The target is a LytR/AlgR family response regulator transcription factor from Spirosoma sp. KNUC1025, or possibly one domain of it.

Target sequence: MVTPSQDDLPDHVPGYRLIHDAQRIVRLEGKGNYTLVYLLDHARPILVSYTLKRFEAHLPTYIRIHRSALINPAYVSQVSRATPRLMFVKLTTGESMPVSRHRMQVTSIRLNRKKPVRFFYHFSSLPTF

Starting binder: MSEEERAKERLKKILAEMMRAPEDDDDSDDALFDLLRELMQEFSSEGGSDEFIKMAIEYAKEIEKQ

Every structure and binding outcome here is a computed prediction, not a measurement.

Does predicted binding rise after Asp30Glu, in the binder's second helix? No, it falls. Asp30 hydrogen-bonds to target His66 and Ser100, leans on Arg67 and forms a salt bridge with Arg103. Glutamate keeps the charge and bonds to target His66 and Ser68, but gives up the other partners, so its extra length probably misplaces the carboxylate. The starting design remains the running best.

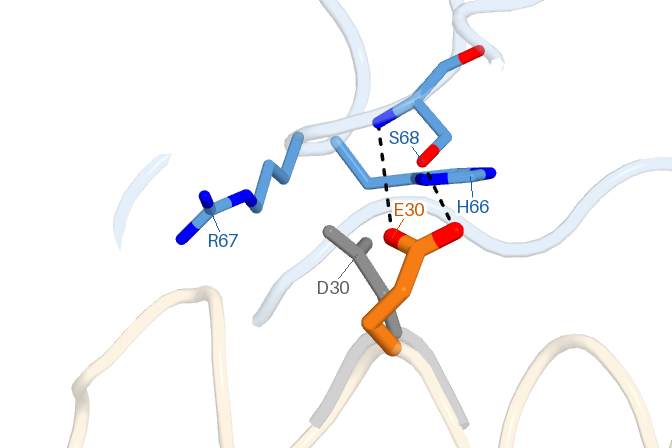
Asp30Glu beside target His66, Arg67 and Ser68, with the old binder overlaid on the new pose, the old side chain gray, the new one orange and target residues blue. These views use one predicted model apiece and draw its polar contacts as dashes; the description keeps to bonds found in a majority of the models.

Do Met19Leu and Arg20Glu in the first helix, Glu23Leu in the following loop and Asp29Asn in the second helix help or harm predicted binding? They harm it. Leu19 keeps methionine's contacts with target Arg85, while Glu20 loses a backbone hydrogen bond there. Leu23 rests against target Arg101 and His102, but Asn29 only grazes them, lacking aspartate's salt bridge and hydrogen bonds. That loosening may contribute, though no substitution is tested alone.

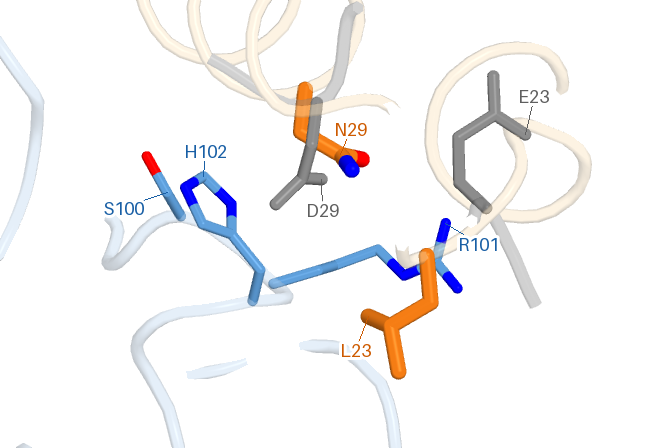
Asp29Asn and Glu23Leu near target Ser100, Arg101 and His102.

Would the binder be expected to bind better or worse after Glu17Tyr, Asp34His, Ala56Glu and Glu64Leu, spread across its three helices? Far worse. The variant cannot be placed reliably, so only the old contacts offer clues. Histidine would forfeit Asp34's salt bridge with target Arg67, and Glu56 would bring a charge beside the target's hydrophobic Leu86 and Phe88. Either could be costly.

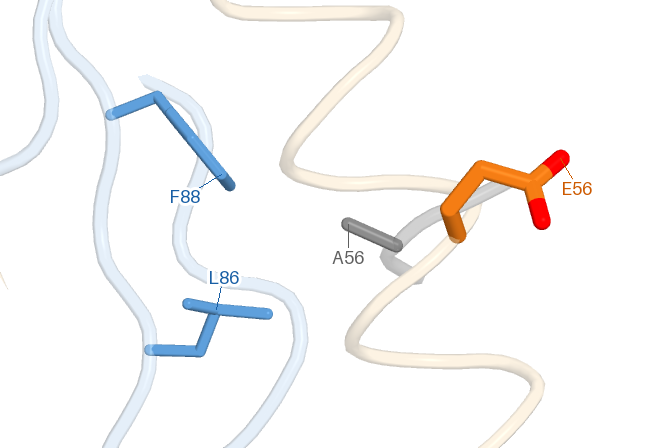
Ala56Glu near target Leu86 and Phe88, with the variant overlaid on the earlier design's pose.

Does computed binding rise after Leu15Ile and Arg20Glu in the first helix, with Phe33Tyr and Arg37Lys in the second? No, it drops. Ile15 still meets target Leu86, but Glu20 again loses the bond to Arg85. Tyr33 gains a hydrogen bond to the backbone of target Val99 and loses touch with Arg101. Lys37 keeps the salt bridge to target Glu29 but not to Glu95, perhaps because lysine spans less than arginine's broad tip.

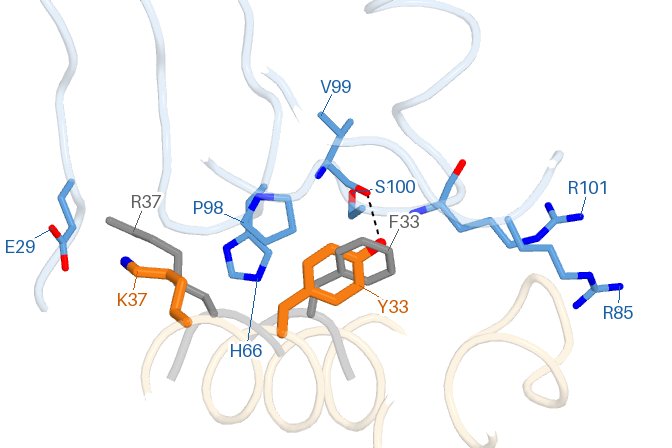
Phe33Tyr and Arg37Lys with target Glu29, His66 and Pro98 through Arg101.

Does Asp30Trp help or harm the modelled binding? It harms it badly, leaving no trustworthy arrangement of the complex. A bulky, neutral ring replaces a small acid among target His66, Arg67, Ser100 and Arg103. Crowding and the loss of polar partners are both plausible reasons.

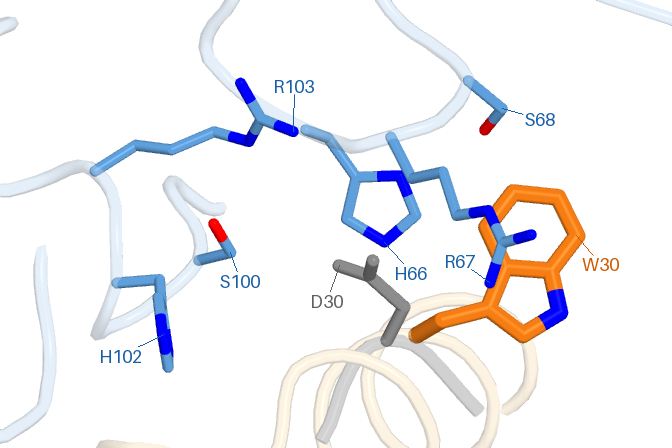
Asp30Trp amid target His66, Arg67, Ser100 and Arg103.

Would predicted binding be better or worse after Ser49Asn, in the third helix? Neither, it should be similar. Both small polar side chains merely brush target Gly94 and Ser96, so little is gained or lost, and serine stays.

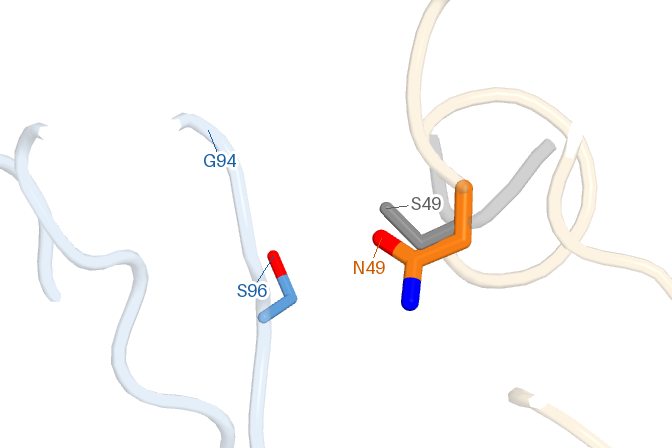
Ser49Asn near target Gly94 and Ser96.

Does predicted binding rise after Ala21Trp in the loop, with Asp26Gln, Asp30Leu and Phe33Asn in the second helix? No, it falls steeply, and the binder's placement becomes uncertain. The step adds bulk near target Arg85 and removes acids from a basic patch, along with the ring that lay across target Pro98 through Arg101. Losing Asp30 fits the earlier results, but the other substitutions may share the blame.

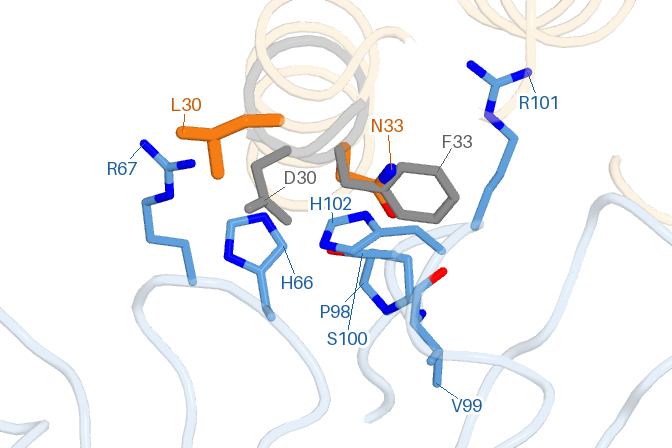
Phe33Asn and Asp30Leu near target His66, Arg67 and Pro98 through His102.

Does Leu36Met, in the second helix, help or harm predicted binding? Neither, really. Leucine sits against target Phe88 and Pro98, whereas methionine keeps only Pro98. A flexible hydrophobic substitute seems tolerable, but it offers no advantage and is not kept.

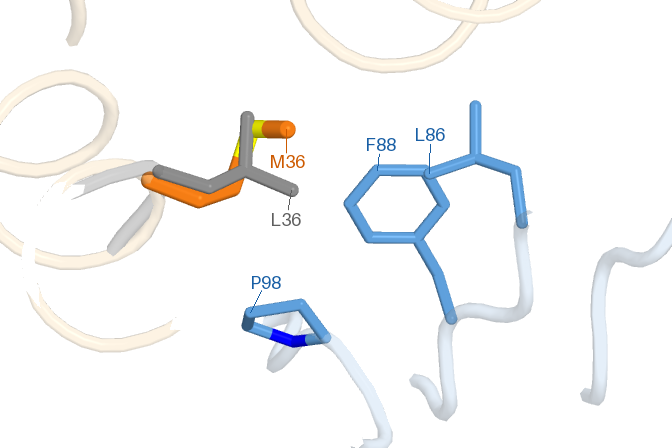
Leu36Met with target Leu86, Phe88 and Pro98.

Would the binder be expected to bind better or worse after Ile53Val, in the third helix? Better. Valine, shorter by one carbon, keeps isoleucine's contact with target Phe88 and releases Ser96. Binder Ser49 now hydrogen-bonds to the backbone of target Ser96 and binder Ala56 reaches Phe88, though binder Met40 loses target Pro98. The smaller side chain may let the helix settle more snugly against the target's strands. This becomes the running best.

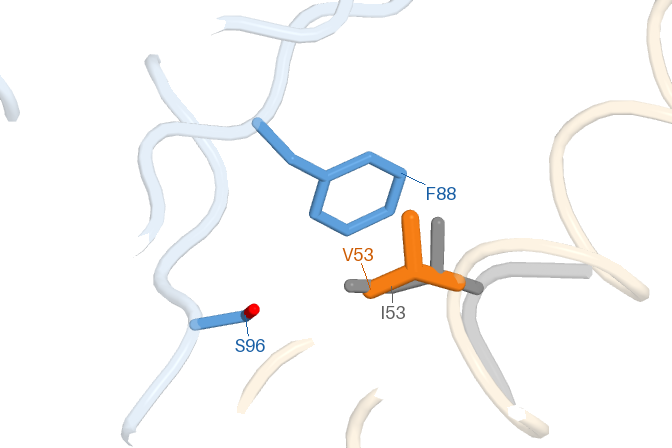
Ile53Val beside target Phe88 and Ser96.

Does computed binding rise after Asp30Phe and Phe33Gln in the second helix, with Ala60Ser and Lys61Arg in the third? No, it falls sharply. Phe30 retains only target Arg67 from aspartate's network, and Gln33 trades target His66, Pro98 and Val99 for Ser100. Binder Glu23, Asp26 and Asp29 also lose contacts around target Arg101 and His102. Positions 60 and 61 remain marginal, so the second helix is the likelier source.

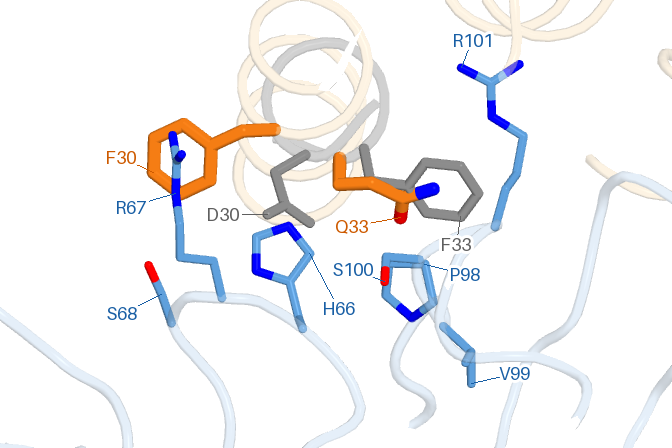
Phe33Gln and Asp30Phe near target His66, Arg67 and Pro98 through Arg101.

Do Met19Glu, Phe33Asp, Ser49Asp and Lys54Arg, spanning all three helices, help or harm predicted binding? They help. Asp33 gives up the ring's contact with target Pro98 and Val99, but makes a salt bridge with Arg101 and hydrogen-bonds to its backbone. Asp49 keeps the bond to target Ser96 and nestles against it. Glu19 only skims target Arg85, which methionine held, and Arg54 has no lasting partner. An acid plausibly suits the basic surroundings of position 33, but the credit belongs to the group, which enters the running best.

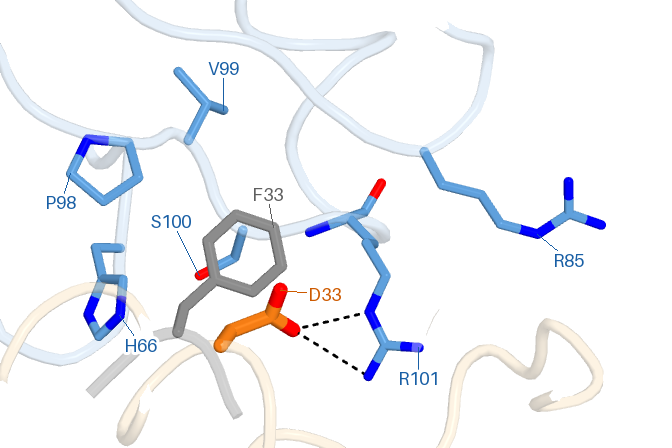
Phe33Asp with target His66 and Pro98 through Arg101.

Would modelled binding be better or worse after Asp49Asn? Neither, it stays about level. Asparagine preserves the contact and hydrogen bond with target Ser96, although binder Phe52 slips off target Phe88. The charge therefore seems dispensable here. The running best keeps aspartate.

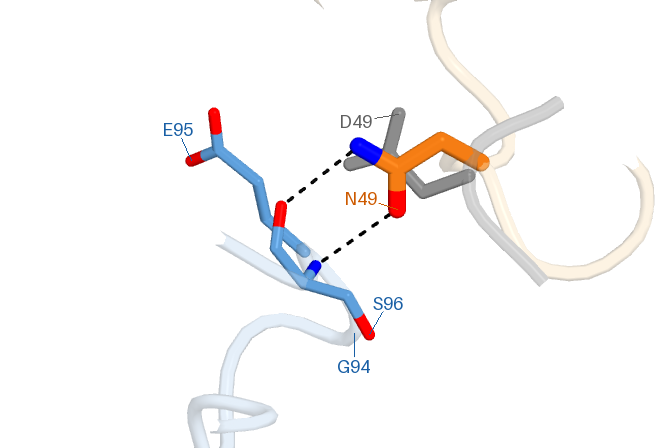
Asp49Asn beside target Gly94, Glu95 and Ser96.

Does predicted binding rise after Asp29Ile? Yes, it rises. In the running best, Asp29 makes only a backbone hydrogen bond to target Arg101. Isoleucine instead lies against Arg101 and His102, while binder Glu23 gains a salt bridge to the former and binder Asp26 a hydrogen bond to the latter. Binder Met18 and Leu32 lose some contacts. With Asp33 now supplying an acid nearby, position 29 may be more useful covering the arginine's stem and the histidine's ring. Ile29 is carried forward.

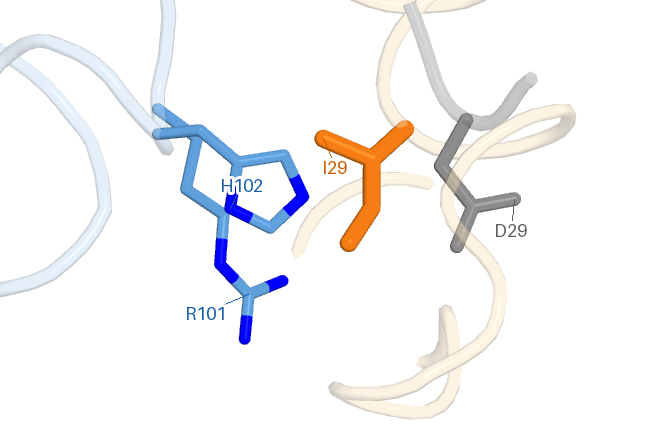
Asp29Ile against target Arg101 and His102.

Do Leu15Phe, Asp34Lys, Lys61His and Glu64Lys, across the three helices, help or harm computed binding? They harm it greatly. Phe15 still meets target Leu86, and positions 61 and 64 have little contact to lose. Lys34, however, abandons aspartate's hydrogen bond to target His66 and salt bridge to Arg67, and binder Arg37 loses its bridge to target Glu29. Reversing the charge beside an arginine is the likeliest cause.

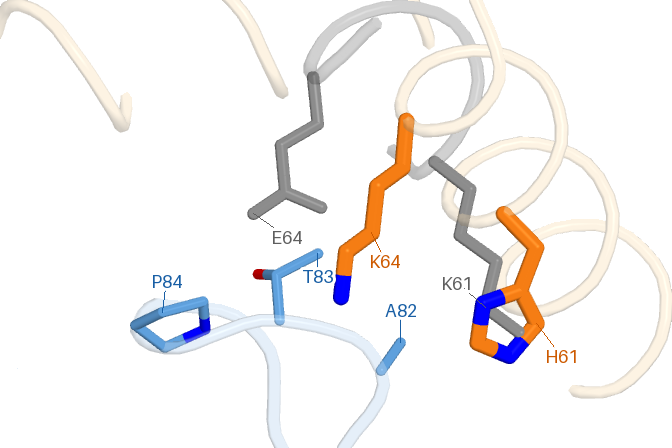
Lys61His and Glu64Lys near target Ala82, Thr83 and Pro84.

Would the binder be expected to bind better or worse after Ile29Thr, Asp33Pro and Gln41Ser in the second helix, with Asp49Asn in the third? Much worse. Thr29 leaves target Arg101 and His102, Pro33 loses aspartate's hydrogen bonds, and Ser41 drops glutamine's bond to target Glu29. Salt bridges from binder Glu19 and Glu23 to target Arg85 and Arg101 also vanish. Asp49Asn makes little difference alone, which points to the second helix, where proline may also distort the backbone.

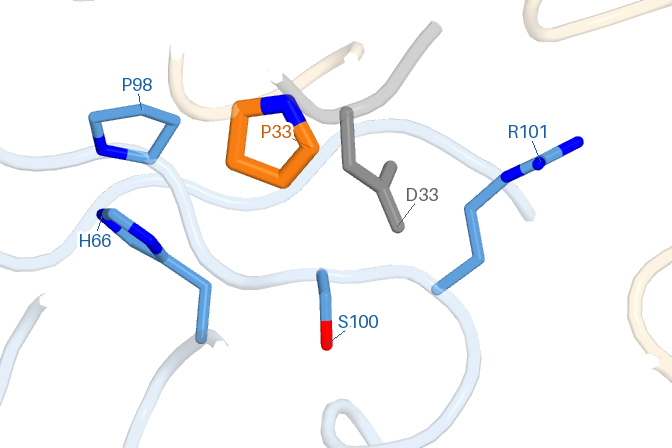
Asp33Pro with target His66, Pro98, Ser100 and Arg101.

Does predicted binding rise after Glu19Met, Glu23Asp, Ala56Phe and Lys61Arg? No, it drops a long way. Met19 touches target Thr83 and Arg85 but cannot keep glutamate's salt bridge. In the loop, Asp23 still pairs with target Arg101, and Arg61 stays peripheral. Phe56 meets target Phe88, as alanine did, while binder Phe52 loses that contact. Crowding there and the missing bridge may both matter, though the contacts do not fully explain so large a fall.

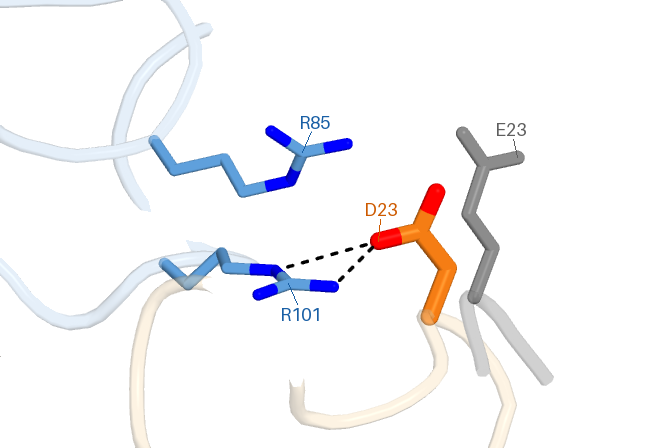
Glu23Asp with target Arg85 and Arg101.

Does Asp26Glu, in the second helix, help or harm modelled binding? Neither, really. The longer acid loses the hydrogen bond to target His102 and only brushes it, suggesting that this bond contributes little. The running best is unchanged.

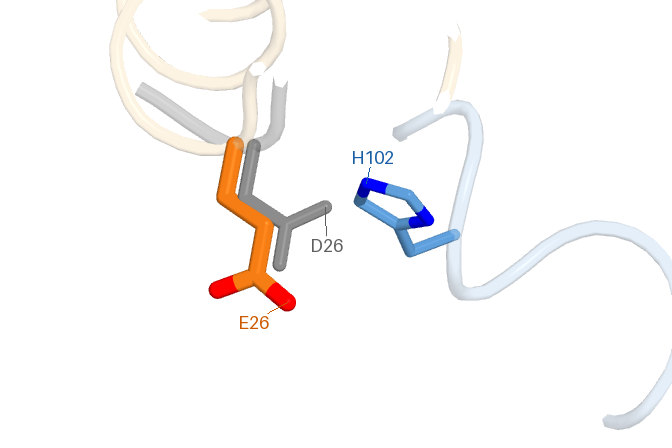
Asp26Glu beside target His102.

Would predicted binding be better or worse after Asp30Tyr and Asp33Phe in the second helix, with Ile57Pro and Glu64Ser in the third? Far worse, with no dependable placement on the target. Phenylalanine cannot make Asp33's side-chain bond to target Arg101, although earlier designs accommodate it. Asp30 by now only grazes the target, but tyrosine may still crowd the site. Proline could also disrupt the helix where Ile57 meets target Ala82.

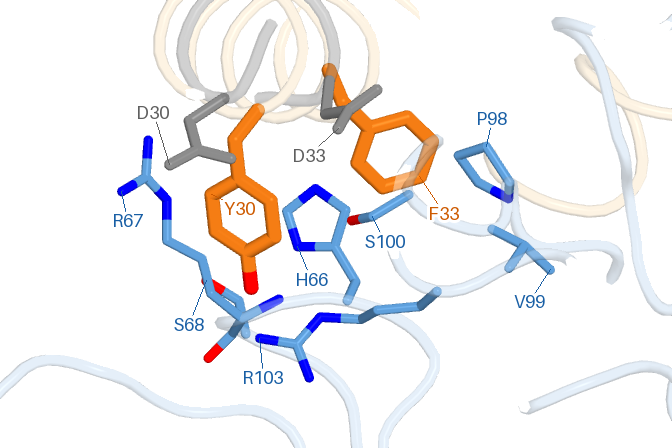
Asp33Phe and Asp30Tyr near target His66, Arg67 and Ser100, with the variant overlaid on the earlier design's pose.

Does computed binding rise after Asp26Glu, Ser44Arg in the loop after the second helix, and Ile57Ala and Glu64Leu in the third? Yes, it rises. Glu26 rests on target His102 in place of a hydrogen bond, and position 44 remains without a steady partner. Ala57 largely withdraws from target Ala82, while Leu64 settles against Thr83, which glutamate only skimmed. Asp26Glu is neutral alone, so a better seating of the third helix is plausible, though unproven. All four substitutions are kept.

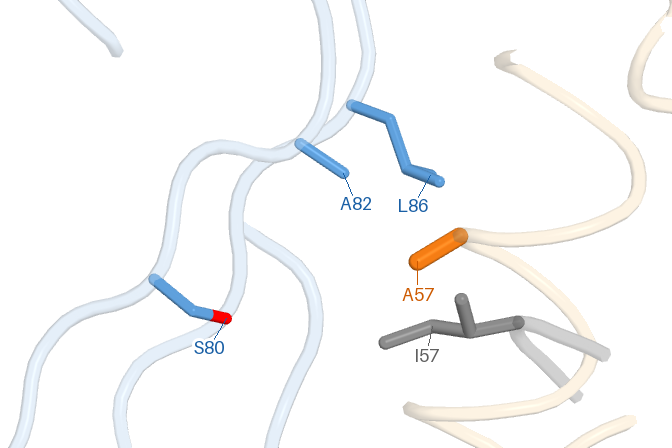
Ile57Ala near target Ser80, Ala82 and Leu86.

This design is the overall best, predicted to bind far better than the starting one and with a confidently modelled interface.

Final binder: MSEEERAKERLKKILAEMERAPEDDEDSIDALDDLLRELMQEFRSEGGDDEFVRMAAEYAKEILKQ

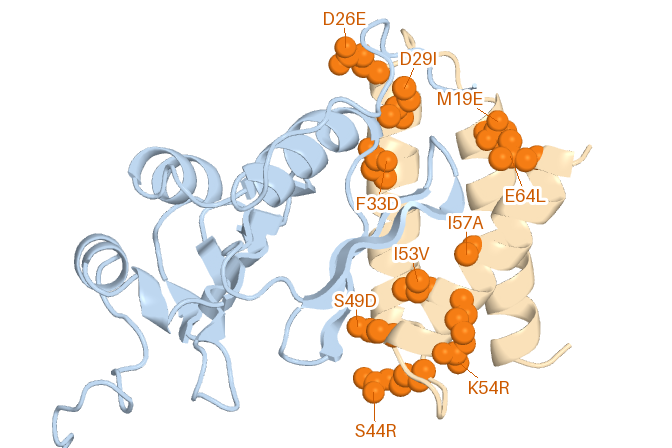
The final complex, with the target pale blue, the binder pale orange and side chains that differ from the start as orange spheres.

So what does this target want? The predictions favor acids facing its basic patch: binder Glu19 for target Arg85, Glu23 for Arg101, Asp34 for Arg67, and Asp33 for the backbone of Arg101. Aspartate is the safest choice at position 30, where every variant that replaces it fares worse. Within this acidic setting, a hydrophobic Ile29 is favored against target Arg101 and His102.

Along the target's strands, the predictions favor hydrophobic side chains that fit without crowding. Binder Leu15 meets target Leu86 and binder Leu36 meets Pro98, while binder Met40, Phe52, Val53 and Ala56 gather around target Phe88, with valine preferred to isoleucine at 53. Polar contacts flank these: binder Arg37 and Gln41 with target Glu29, binder Asp50 with target Lys90, and aspartate or asparagine at 49 with the backbone of target Ser96.

The predictions argue against lengthening or enlarging position 30. More tentatively, since these changes come only in groups, they disfavor a positive charge at 34, a large or charged side chain at 56, and proline within the contacting helices.